# Design review: a nanobody against 6-carboxy-5,6,7,8-tetrahydropterin synthase

The target was 6-carboxy-5,6,7,8-tetrahydropterin synthase from Spirochaetota, possibly a single domain of the enzyme. The site spanned a helix, the loop after it, and the C-terminal strand and tail.

Target sequence: MHSLMVKKDFIASHYLIGGDWGNESRPHAHRYVLELVLGGRTLNRHNYLVDIVEVEEVLTSLALRFKDKLLNELPEFEGQNPSIELFSRILCSAISERIAEVRISSLSVTLWENDSAWARYDISRE

Starting nanobody: QVQLVESGGGLVQPGGSLRLSCAASGSISDARLVGWYRQAPGEQRESVASMTSRGNTGYADSVKGRFTISRDNAKNTVALQMNSLKPEDTAVYYCHALYERRGETVSYWGQGTQVTVSS

Residues are numbered sequentially along each chain, not by an antibody scheme. All structures and binding effects here are computed estimates that would need testing at the bench. Each trial mutated the baseline, meaning the best design up to that point.

## The target's helix and adjoining loop

Trial 1 examined Gly58→Leu in the binder's CDR2, and the predicted result was a large loss in binding. Gly58 had only grazed target Ala100 and Val102, and with leucine no reliable binding pose emerged. The loop probably passed too close to admit a bulky side chain.

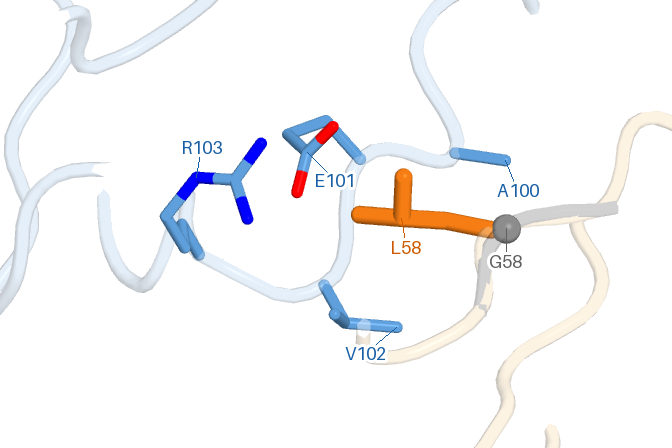
Gly58→Leu overlaid on the baseline pose near target Ala100 and Val102, with the old side chain gray, the new one orange and target residues blue. Each close-up shows one of several predicted models, with close polar atoms joined by dashes; the text follows the consensus of the predictions, so the two can differ.

In trial 2, with Ser53→His in CDR2 and Glu100→His in CDR3, predicted binding deteriorated sharply. Ser53 had hydrogen-bonded to target Glu97; histidine rested against that residue and bonded through its own backbone. Binder His100 kept the hydrogen bond to target Tyr121, but replaced the glutamate's salt bridge to target Arg89 with simple packing. Losing the charge pair was a plausible cause, though neither mutation was tested alone.

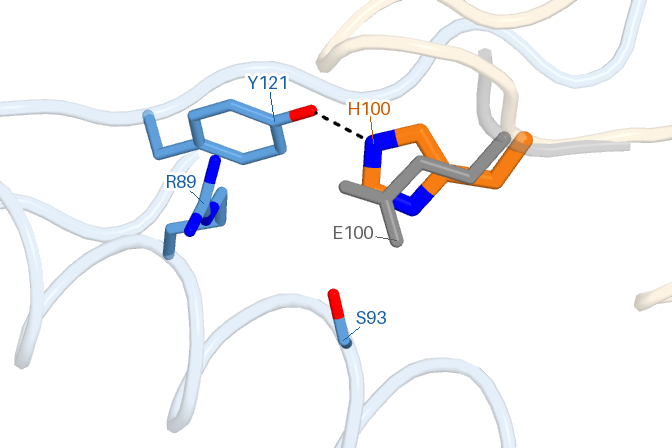
Glu100→His with target Arg89, Ser93 and Tyr121.

Modelled binding after trial 3, Leu33→Asp in CDR1 and Thr52→Phe in CDR2, was much weaker. Leu33 had lain against target Arg125, while Thr52 had hydrogen-bonded to the backbone of target Glu97 and touched Ala100. The variant could not be placed confidently. Burying a charge, or forcing a ring into a threonine's space, could each have been responsible.

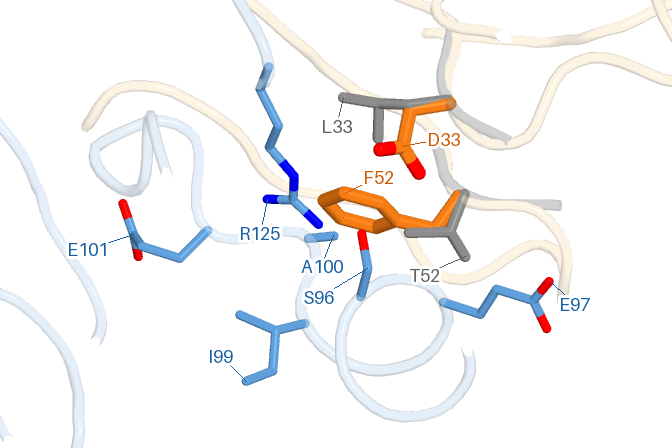
Leu33→Asp and Thr52→Phe overlaid on the baseline pose near target Glu97, Ala100 and Arg125.

As for trial 4, Arg32→Gly in CDR1, the nanobody ended up binding better in the prediction. Arginine had formed a salt bridge with target Glu97, whereas glycine made no lasting contact, so the contacts did not explain the gain. Glycine may have let the loop settle more comfortably. The mutation joined the baseline.

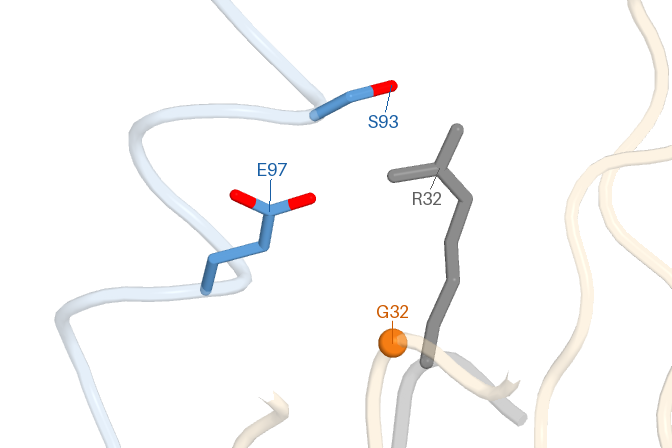
Arg32→Gly with target Ser93 and Glu97.

## Both flanks of the site: C-terminus and loop

Relative to this baseline, trial 5's His96→Asp and Gly103→Gln, both in CDR3, made the nanobody a far poorer predicted binder. His96 had hydrogen-bonded to the backbone of target Arg125, and Gly103 had used its own backbone to bond to target Tyr121. Neither replacement held a steady contact, and the binder's framework Tyr37 also lost its bond to the Arg125 backbone. The pair apparently loosened the grip on the C-terminal stretch.

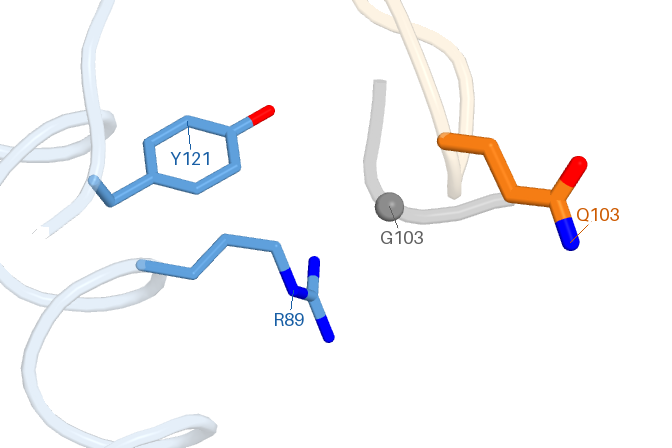
Gly103→Gln with target Arg89 and Tyr121.

Were the binder to take on trial 6's Ser50→Leu and Gly58→Met in CDR2, the expected result would be a severe loss of binding. Ser50 had hydrogen-bonded to the backbone of target Ala100, which leucine's side chain cannot do, and methionine added bulk beside the same loop. No dependable pose was found. This fitted crowding at position 58, leaving the cost of Leu50 unknown.

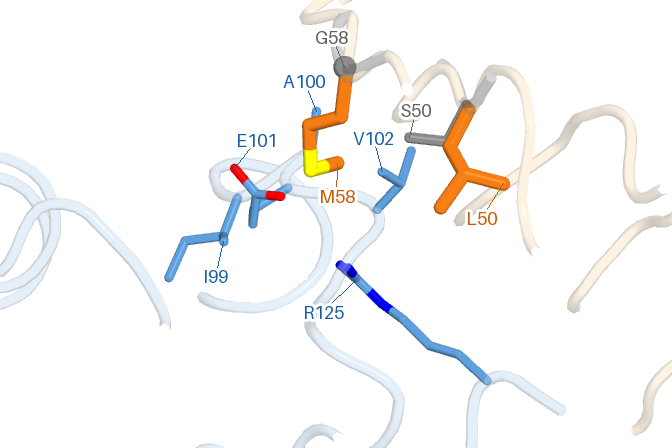
Ser50→Leu and Gly58→Met overlaid on the baseline pose near target Ala100 and Val102.

Trial 7 tested Leu33→Pro, and computed binding fell far below the baseline. Leucine's packing on target Arg125 gave way to glancing contacts with Ser96, Glu97 and Arg125. New hydrogen bonds from binder Ser53 and Asn56 to target Glu97 did not compensate. Proline probably offered too little reach and may have distorted CDR1.

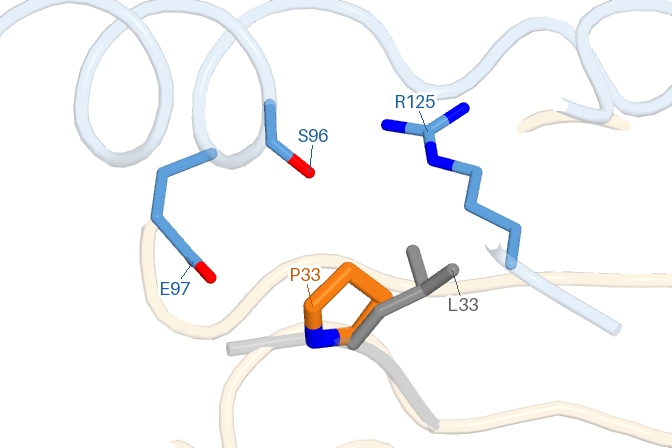
Leu33→Pro with target Ser96, Glu97 and Arg125.

With Gly58→His in trial 8, predicted binding dropped steeply. Glycine's light touch on target Ala100 and Val102 again gave way to an unresolved pose. A polar ring fared like the hydrophobic chains, suggesting a problem of size or a need for glycine's backbone freedom.

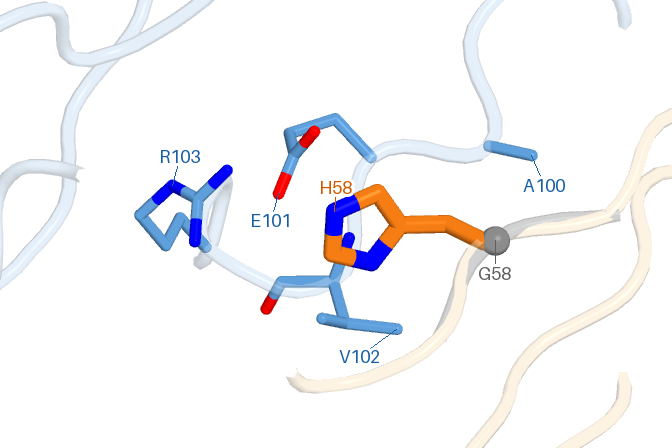
Gly58→His overlaid on the baseline pose near target Ala100 and Val102.

After Thr52→Leu in trial 9, modelled binding was far weaker. Leucine spread across target Glu97, Arg98, Ile99 and Ala100, but gave up threonine's hydrogen bond to the Glu97 backbone. Binder His96 also lost its bond to target Arg125. Carbonyls at a helix end often need a donor, so a small hydroxyl likely mattered more here than added hydrophobic surface.

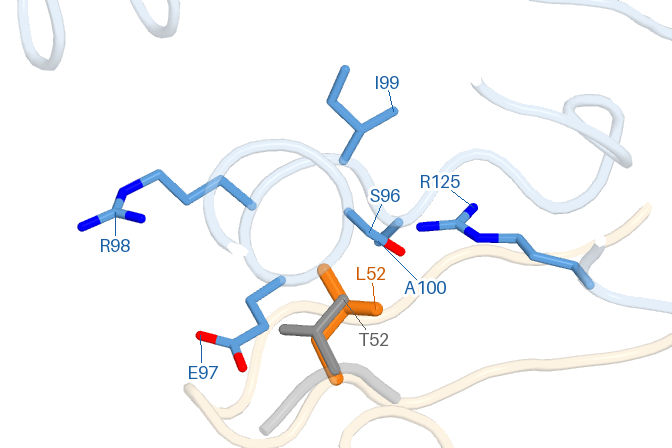
Thr52→Leu with target Glu97, Arg98, Ile99 and Ala100.

## The helix end and the C-terminal stretch

As for trial 10, Arg54→Tyr in CDR2 with Ser107→Asn in CDR3, the nanobody came out a better predicted binder. Tyrosine kept the packing on target Arg98 without placing a positive charge beside it. Ser107 had only brushed the C-terminus in the baseline, whereas asparagine hydrogen-bonded to the backbones of target Ser124 and Glu126 and packed against Arg125 and Glu126.

Binder Asn56 and Thr105 also gained hydrogen bonds to target Arg98 and Tyr121, respectively, while binder Leu98 and Thr105 lost packing. Relieved repulsion and better backbone bonding could both have helped. The two mutations were carried forward together.

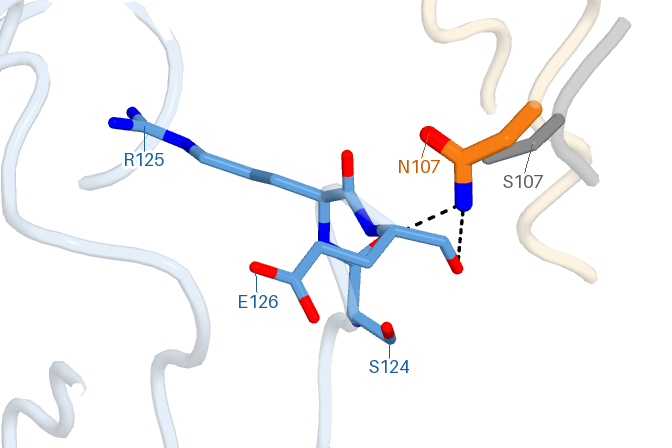
Ser107→Asn with target Ser124, Arg125 and Glu126.

Against that baseline, trial 11's Asn56→Tyr in CDR2 and Asn107→Tyr made the nanobody a much poorer binder in the model. Tyr56 leaned on target Arg98 without asparagine's bond to its backbone. Tyr107 bonded to the backbone of target Arg125 in place of Ser124 and Glu126. Binder Ser47, His96 and Trp109 all lost contacts, suggesting that one or both rings had shifted the interface.

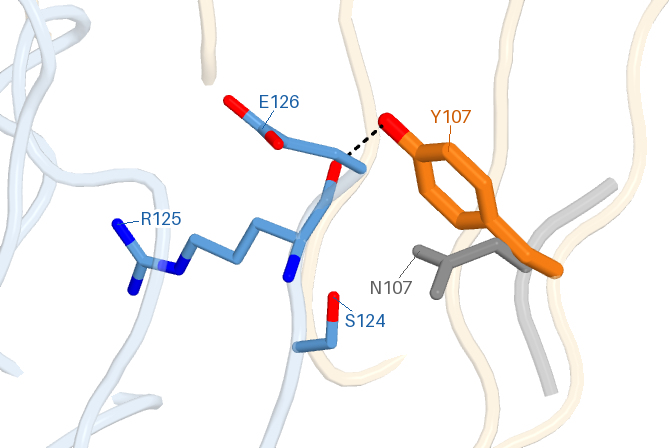
Asn107→Tyr with target Ser124, Arg125 and Glu126.

Taking on Asn56→Pro and, in CDR3, Thr105→Asn in trial 12 left predicted binding essentially unchanged. Proline lost the bond to the backbone of target Arg98 and scarcely reached the surface. Asn105 kept threonine's hydrogen bond to target Tyr121, added one to Ser93 and packed on Ile123. A loss and a gain may have cancelled, or both may have been minor. The baseline stayed as it was.

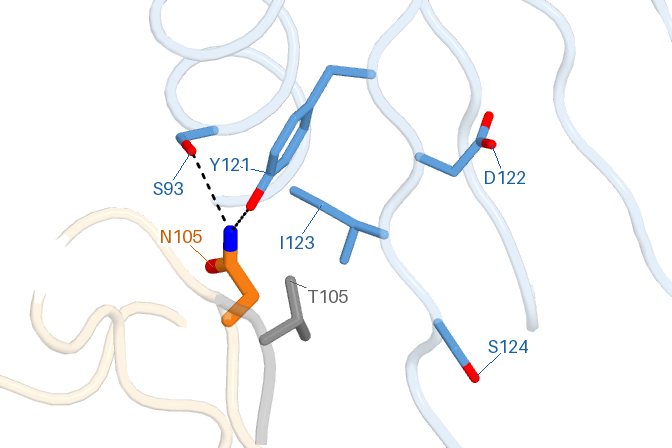
Thr105→Asn with target Ser93, Tyr121 and Ile123.

Trial 13 examined Thr52→Leu with Asn107→Ser, and the computed result was a large loss. Leucine again traded the bond to the target's Glu97 backbone for wider packing, and serine hardly reached target Ser124 and Glu126. Binder Asn56 also lost its bond to target Arg98. Since Leu52 had been costly alone, this trial could not establish the value of Asn107.

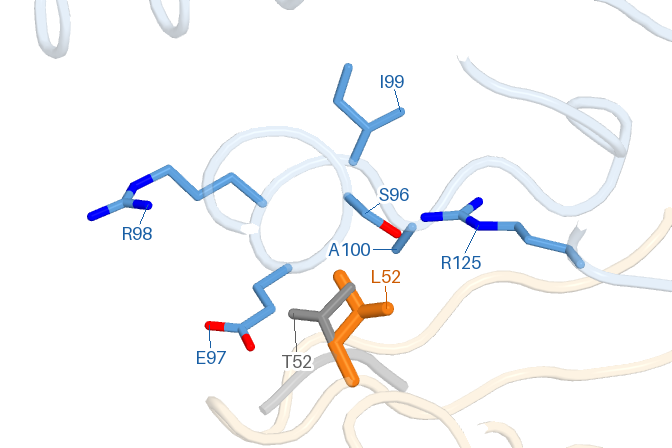
Thr52→Leu with target Glu97, Arg98, Ile99 and Ala100.

With Leu33→Phe in trial 14, predicted binding held steady. The ring preserved the packing on target Arg125 and extended to Ala100. Binder His96 gained packing on Arg125, while Thr105 swapped its bond to target Tyr121 for contact with Ile123. Position 33 seemed to accept either sizeable hydrophobic side chain, and leucine was retained.

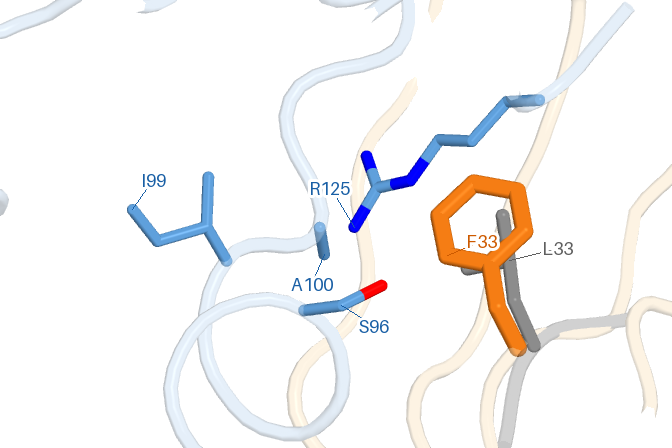
Leu33→Phe with target Ala100 and Arg125.

Modelled binding after Thr105→His in trial 15 was stronger. Threonine had hydrogen-bonded to target Tyr121. Histidine bonded to both Ser93 and Tyr121, added a bond to Tyr121 through its own backbone, and packed against both residues and Ile123. Its polar ring appeared to bridge helix and strand more fully than threonine or asparagine had. The mutation was kept.

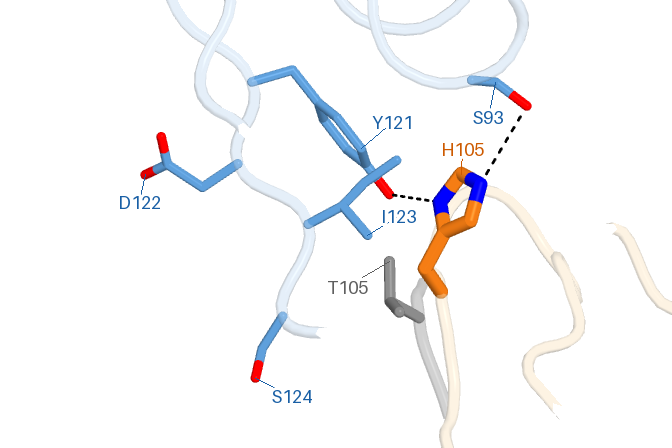
Thr105→His with target Ser93, Tyr121 and Ile123.

## The interface as a whole

The best design carried Arg32→Gly, Arg54→Tyr, Thr105→His and Ser107→Asn. It was predicted to bind far better than the starting nanobody, with a confidently modelled interface.

Final nanobody: QVQLVESGGGLVQPGGSLRLSCAASGSISDAGLVGWYRQAPGEQRESVASMTSYGNTGYADSVKGRFTISRDNAKNTVALQMNSLKPEDTAVYYCHALYERRGEHVNYWGQGTQVTVSS

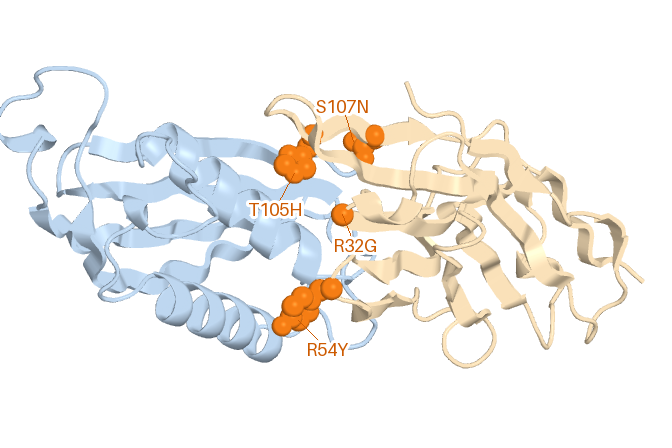
The final complex, with the target pale blue, the binder pale orange and side chains that differ from the start as orange spheres.

The predictions favored hydrogen bonds to this target's exposed backbone. At the helix end and loop, the binder's small hydroxyl residues Thr52 and Ser50 met target Glu97 and Ala100. Along the C-terminus, polar Tyr37, His96 and Asn107 held the backbones of target Arg125 and Ser124. Of these, only Thr52 was tested alone.

Elsewhere, the predictions favored a polar ring at binder position 105 between target Ser93 and Tyr121, leucine or phenylalanine at 33 against target Arg125, and glycine at 32 and 58. The best design also had a neutral aromatic at 54 beside target Arg98, with acidic binder Glu100 and Asp61 paired to target Arg89 and Arg103.

The clearest things to avoid were bulk at binder position 58, a large hydrophobic residue at 52 and proline at 33. Extra packing was no sure route to stronger predicted binding, particularly when it cost a hydrogen bond to the target's backbone.